User: The target is HAE1 family hydrophobic/amphiphilic exporter-1, from Pseudomonadota.

Target sequence: MIETPRLLLRPHALEDFEPWYAMFSDRELFRFIAVPHLSREDGWNRLLRYAGHWSLLGYGMFAVFDKASGKLIGDVGLADFHRGLGERFDDVPEASWIMARSTHRRGLAAEAVAASHDWLARAHAPARTVCIINPENAASLRLAEKFGYRPFGSTIYKDGAYTMLERPAS

Starting nanobody sequence: EVQLVESGGGLVQPGRSLTLSCAASGFTVSKHLMGWYRQAPGKQRELVAAVFQDGTSYADSVKGRFTISRDNAKNSIYLQMNSLRPEDTALYYCARQQLSTSGGGHVWGQGTQVTVSS

Modelled complex:
């Protein structure tokens, strides 16, 4: 459990499935990501894989909750998505951040990204972390740059074009 | 009316080069992520090259052999294909990418066939 001024972050639990799946069914959140519609079965399997990351790797994605309302509002953290994007990218913790549209432009994504990265640094001290971001996604690119991510390459993954970025240990 | 018209496909021998062209009308290519896709028989359509602003991206299978470019004055994009291989045989499409289905999806051209055989 991680507590910030406005957020609670914890690993996903089975009771999170319905609000989590509702958020992942919002196609506007994924307009920069080439992802097919997520069936309920695929969503269920993804939620279970998050638990697998925590059990097998000792780190993973956090469910993000608004402290005032108690509502699930995000899916933020670092994991191993096993994308196969090359030696400079693979086997390095990969950051991902998705926040409900109602939370945009309030600094909540930055708060969650900071908390999850600080947790990983204390728990695992990785030499670096990576991410991929669609080059049209200016907001996510600005956020990544704010946290010290810098571009190191580009790739196409599952029919999406992505900038590959890396962040060295602070 | 938004349209994309591909040209430049044909039959070529392995190791040779080919340039595909895509002329756009009804929108400005420099304001969008533009891509070349290909679909081989019996396979799913795949993105092989993309351009947005000053950045380009390539699938691993074509990196170092294919180059995407954009000519803003002609409102066109191009795909220079070098060192062609039989596995590059496909119908090639130009597209304005739109990943969100609520935005109407990708805008596609009609496609131009590239066949690489000895």
């Amino acid at each position: 459990m991680i507590e910030t001024p406005r957020l609670l972050l914890r690993p996903h639990a089975l009771e999170d499935f319905e609000p989590w799946y509702a958020m992942f069914s919002d196609r506007e959140l994924f307009r920069f990501i080439a992802v097919p519609h997520l069936s309920r079965e695929d969503g269920w399997n993804r939620l279970l894989r998050y638990a697998g990351h925590w059990s097998l790797l000792g780190y993973g994605m956090f469910a993000v909750f608004d402290k005032a309302s108690g509502k699930l509002i995000g899916d933020v953290g670092l994991a191993d998505f096993h994308r196969g994007l090359g030696e400079r990218f693979d086997d390095v913790p990969e950051a991902s951040w998705i926040m409900a549209r109602s939370t945009h432009r309030r600094g909540l994504a930055a708060e969650a990204v900071a908390a999850s990265h600080d947790w990983l640094a204390r728990a695992h001290a990785p030499a670096r972390t990576v991410c991929i971001i669609n080059p049209e996604n200016a907001a996510s690119l600005r956020l990544a740059e704010k946290f010290g991510y810098r571009p190191f390459g580009s790739t196409i993954y599952k029919d999406g074009a992505y900038t590959m970025l890396e962040r060295p240990a602070s | 009316e938004v349209q994309l018209v591909e040209s430049g496909g044909g039959l070529v021998q392995p190791g040779r080069s080919l340039t595909l062209s895509c002329a756009a009308s009804g929108f400005t290519v420099s304001k969008h992520l533009m891509g070349w896709y290909r679909q081989a028989p019996g396979k799913q359509r795949e993105l092989v090259a993309a351009v947005f602003q000053d950045g380009t991206s390539y699938a691993d299978s074509v990196k170092g052999r294919f180059t995407i470019s954009r000519d803003n004055a002609k409102n066109s994009i191009y795909l220079q294909m070098n060192s062609l291989r039989p596995e590059d045989t496909a119908l090639y499409y130009c597209a304005r990418q739109q990943l969100s289905t609520s935005g109407g999806g990708h805008v596609w051209g009609q496609g131009t066939q590239v066949t690489v055989s000895s």

Advisor: Every complex discussed here is a model, and every binding outcome is predicted from those models rather than measured.

User: What does G55M do in the binder's CDR2?

Advisor: Computed binding goes up, and this mutant becomes the working design. G55 has no side chain and no steady contact with the target, whereas methionine reaches target P135, S154 and T163. It probably helps by covering surface that glycine leaves bare.

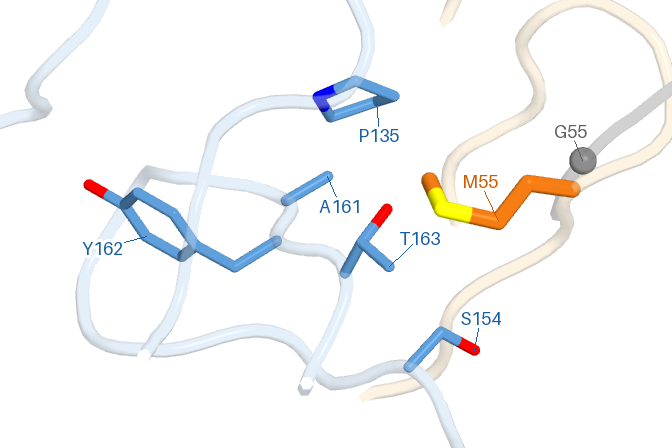
G55M beside target P135, S154 and T163, with the old residue gray, the new one orange and the target's residues blue. These views use one predicted model apiece and draw its polar contacts as dashes; a bond that most other predictions lack is treated as absent in the text.

User: What about F52M, in the same loop?

Advisor: It ranks far worse, so F52 stays. The phenylalanine rests against target P135 and E136, and with methionine the binder cannot be placed reliably. Aromatic rings often stack well on proline, and a flexible chain may be a poor substitute for that flat face.

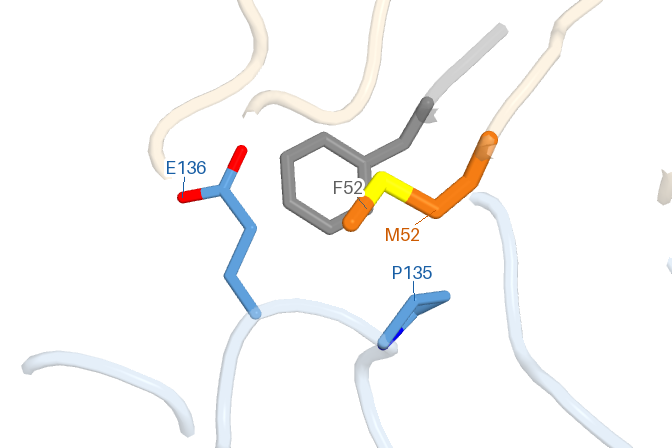
F52M beside target P135 and E136.

User: How do V51I, S57Y and S100T fare together?

Advisor: The mutant ranks worse and is set aside. Binder position 51 makes no steady contact either way. In CDR3, S100 lies against target R31, while T100 only grazes R27 and R31. S57 touches target T155 and I156; Y57 spreads over P135, S154, I156, A161 and Y162 and hydrogen-bonds to T163. Meanwhile, binder M55 loses its hold on P135, S154 and T163. Tyrosine may be crowding out its neighbor, though no swap is tested alone here.

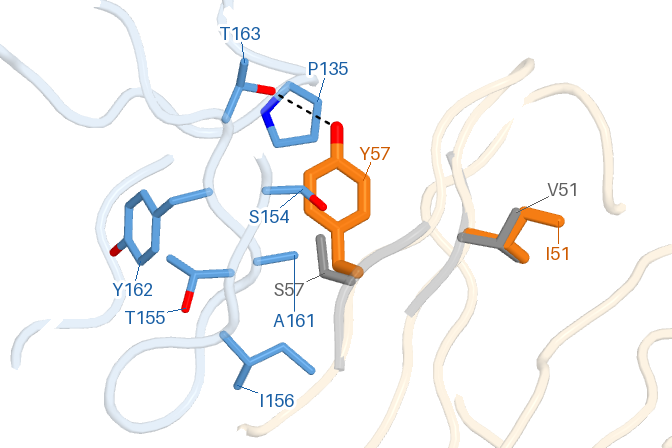
S57Y and V51I, with target residues including P135, S154, I156 and T163.

User: And Y58G?

Advisor: Computed binding goes down, so Y58 remains. Both residues only brush target I156, and the contacts don't explain the drop. Glycine may make this end of CDR2 too flexible.

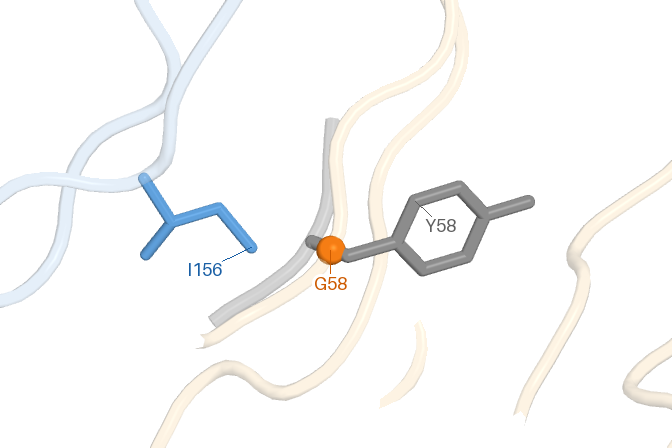
Y58G near target I156.

User: What happens with L33N in CDR1?

Advisor: This mutant ranks far worse and is dropped. L33 sits against target P135 and E136, with a backbone hydrogen bond to E136. Asparagine leaves no trustworthy model of the complex. It is similar in size but polar, which suggests that this spot needs a nonpolar side chain.

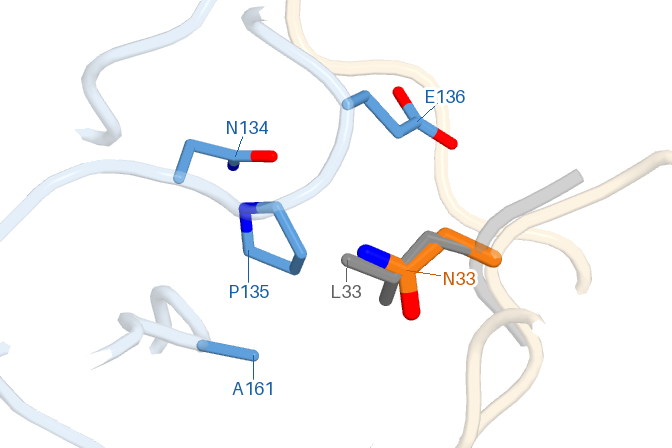
L33N among target N134, P135, E136 and A161.

User: What does Y58R do?

Advisor: The ranking is about the same, and the working design keeps Y58. Arginine skims target I156 just as tyrosine does, so this peripheral position seems to tolerate a charge.

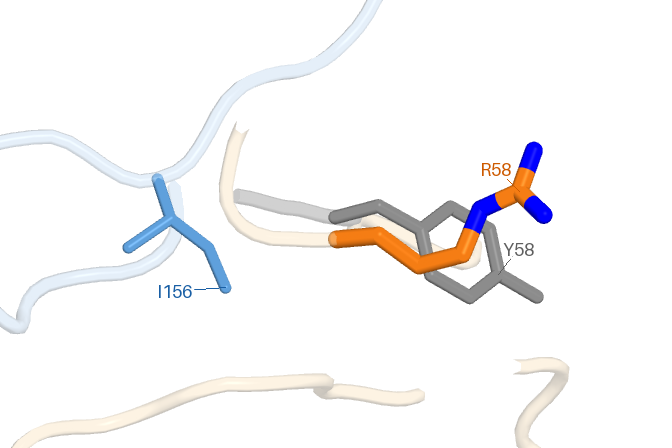
Y58R near target I156.

User: How about L99F in CDR3?

Advisor: It ranks better and joins M55 in the working design. L99 contacts target F32, I33 and A34; phenylalanine keeps those and adds R31. Binder S100 gains a hydrogen bond to target E28, while binder Q97 loses one to the backbone of target D159. The larger ring plausibly covers this mostly hydrophobic loop more fully.

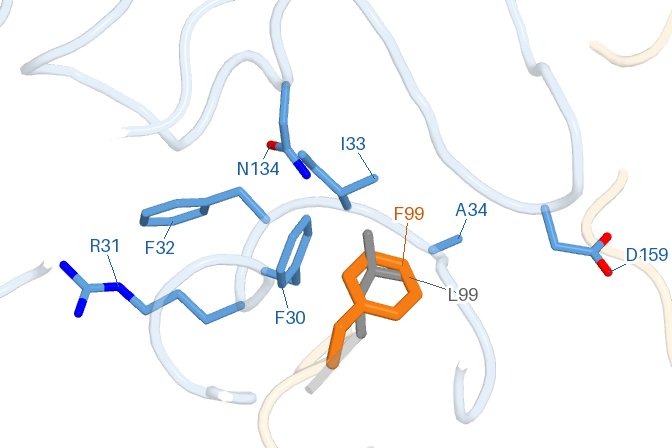
L99F with target residues including R31, F32, I33 and A34.

User: And A59M?

Advisor: Computed binding holds about level, so A59 stays. Either side chain makes only glancing contact with target I156, and the extra length finds nothing new.

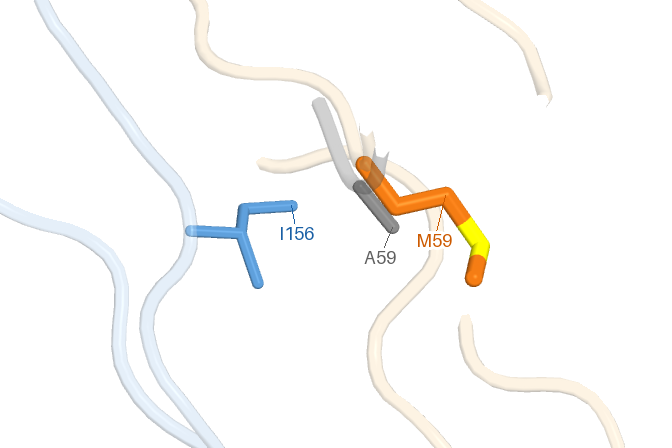
A59M near target I156.

User: What comes of S57L?

Advisor: Computed binding goes down, and S57 is retained. Leucine adds target S154 and A161 to serine's contacts with T155 and I156, but the surroundings shift. Binder L47 loses its packing and backbone hydrogen bond with target D159, and binder M55 loses target T163. In exchange, L47 meets target A161, and binder Y37 and Q97 bond to the backbone of target D159 and A161, respectively. Bulk at 57 seems to disturb a better arrangement, despite the new contacts.

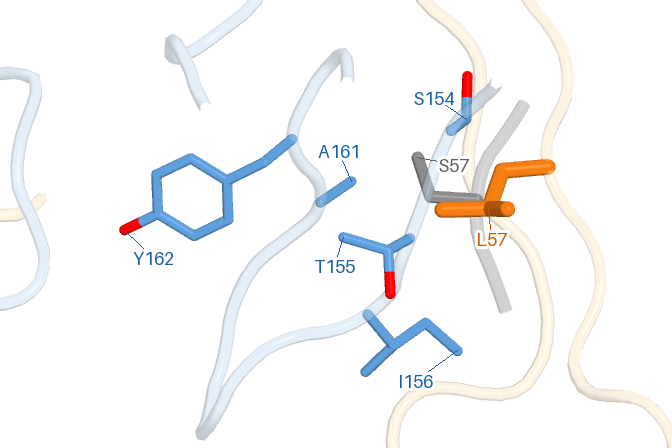
S57L beside target S154, T155, I156, A161 and Y162.

User: What about L33R?

Advisor: It ranks far worse, so L33 stays. In the working design, leucine touches target P135, E136 and A161; with arginine, no dependable binding arrangement emerges. A nearby glutamate does not guarantee a useful salt bridge. As with asparagine, losing the nonpolar fit is a likely cause.

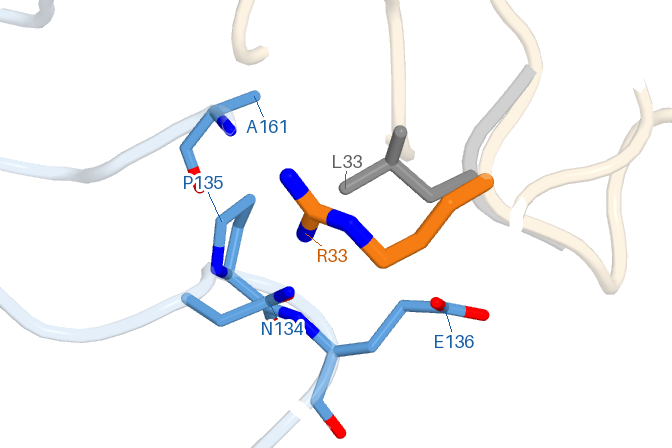
L33R laid onto the earlier design's pose, with target N134, P135, E136 and A161.

User: How does the mutant with M55H, Y58V and Q98E do?

Advisor: Computed binding goes up, and all three swaps enter the working design. H55 keeps methionine's contacts with target P135 and S154, adds Y162, and hydrogen-bonds to T163 where methionine only packed. V58 still just brushes target I156, and E98 gives up glutamine's faint contact with target R31. Binder S102 gains a backbone hydrogen bond to target E28, while binder S57 loses target I156. A ring that can both pack and hydrogen-bond seems suited to this partly polar patch, but the gain belongs to the swaps as a group.

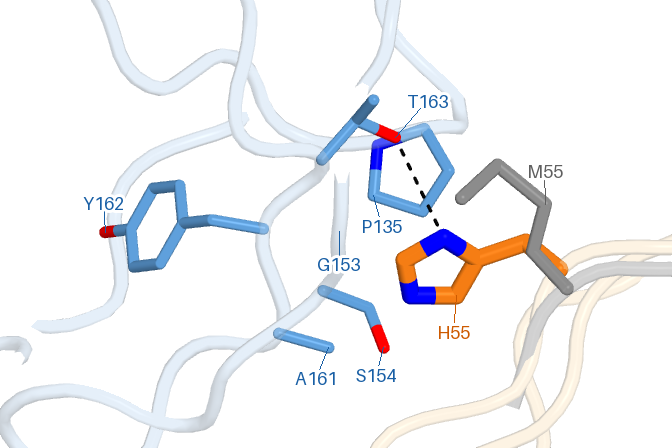
M55H with target residues including P135, S154, Y162 and T163.

User: And V58W?

Advisor: It ranks about the same, so V58 remains. Even tryptophan only grazes target I156, as valine does. Binder L33 picks up target A161 without an evident benefit.

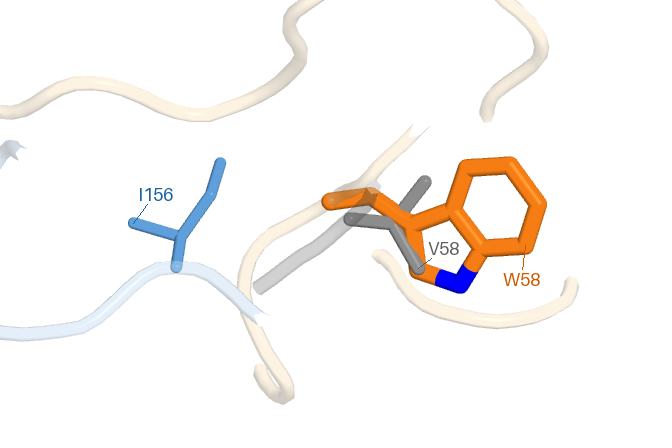
V58W near target I156.

User: What do S57E, T101V and S102R do together?

Advisor: Computed binding goes down sharply, and none is kept. Beforehand, S57 touches target S154 and T155, T101 leans on target R27, and S102 has its backbone bond to target E28. The mutant's placement is too uncertain to read contacts from. A larger residue at 57 could again be a problem, but the CDR3 swaps may contribute.

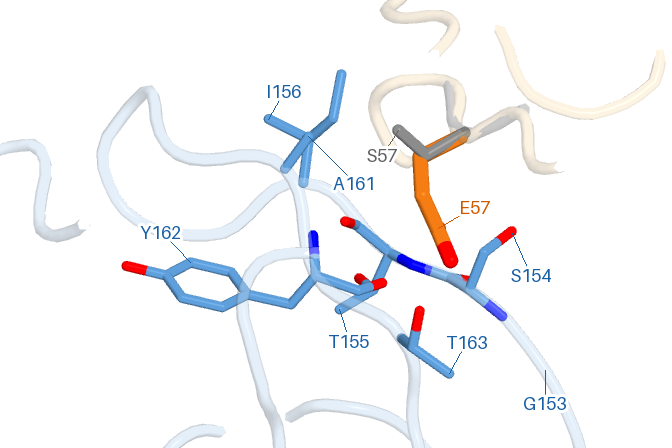
S57E laid onto the earlier design's pose, with target residues including S154, T155 and I156.

User: How does F52Y fare?

Advisor: It ranks far worse, leaving F52 in place. Tyrosine still meets target P135 and E136. Elsewhere, binder L47 loses its packing and backbone bond with target D159, while binder Y37 gains a hydrogen bond to D159 and binder S57 regains target I156. The added hydroxyl may shift how the binder sits, though the contacts don't clearly account for so large a drop.

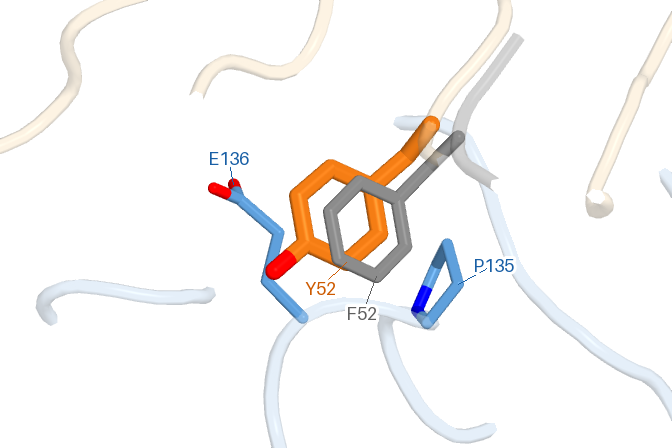
F52Y beside target P135 and E136.

User: What about S57G, F99I and S102D?

Advisor: Computed binding falls steeply, and the working design is unchanged. The original residues contact target S154 and T155, the R31 to A34 loop, and E28, respectively; the mutant has no reliable bound model. Isoleucine removes the aromatic ring, aspartate could repel E28, and glycine could loosen CDR2, but these effects can't be separated.

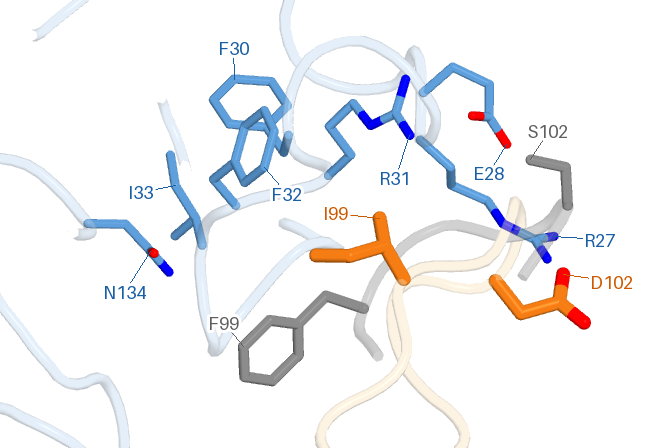
F99I and S102D laid onto the earlier design's pose, with target residues including E28, R31, F32 and I33.

User: And A59L, T101I and S102G?

Advisor: The ranking hardly moves, so these are not carried forward. L59 rests more fully on target I156 than alanine does, I101 keeps threonine's contact with target R27, and G102 loses the bond to target E28. The effects may be small or may cancel.

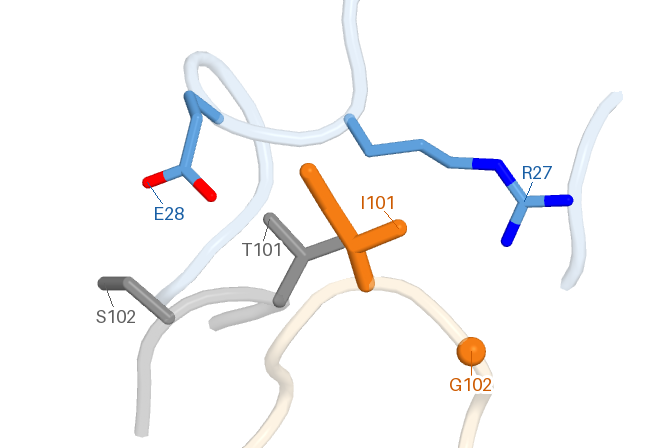
T101I and S102G beside target R27 and E28.

User: Which design ranks best overall?

Advisor: The working design with G55H, Y58V, Q98E and L99F relative to the start. It ranks far better than the starting nanobody, and its interface is predicted with confidence.

Final sequence: EVQLVESGGGLVQPGRSLTLSCAASGFTVSKHLMGWYRQAPGKQRELVAAVFQDHTSVADSVKGRFTISRDNAKNSIYLQMNSLRPEDTALYYCARQEFSTSGGGHVWGQGTQVTVSS

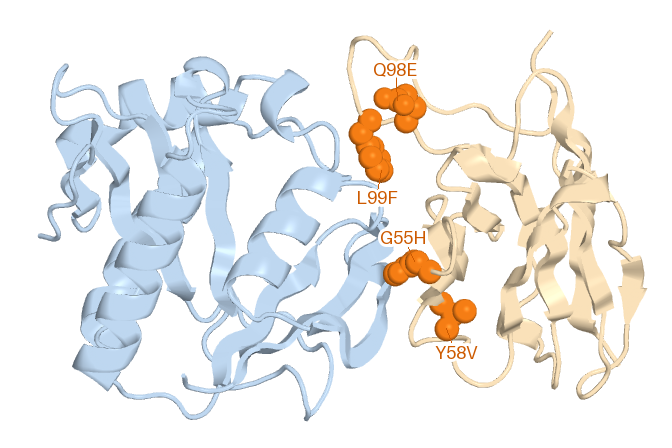
The whole final complex, with the target pale blue, the binder pale orange and side chains that differ from the start as orange spheres.

User: What does this target want from a binder?

Advisor: The predictions favor nonpolar L33 and F52 against target P135 and E136, and an aromatic F99 along the target's R31 to A34 loop. At binder position 55 they favor a side chain that reaches target P135, S154 and T163: methionine serves, and the best design has histidine. Binder 57 does best as a small serine. Framework L47 holds target I156, D159 and G160, and binder T56 makes a backbone bond to target S154, though neither is varied.

Binder positions 58 and 59 are more permissive, apart from glycine at 58. The predictions argue against polar or charged residues at 33, even conservative replacements for F52, and bulk at 57 that gains contacts at its neighbors' expense.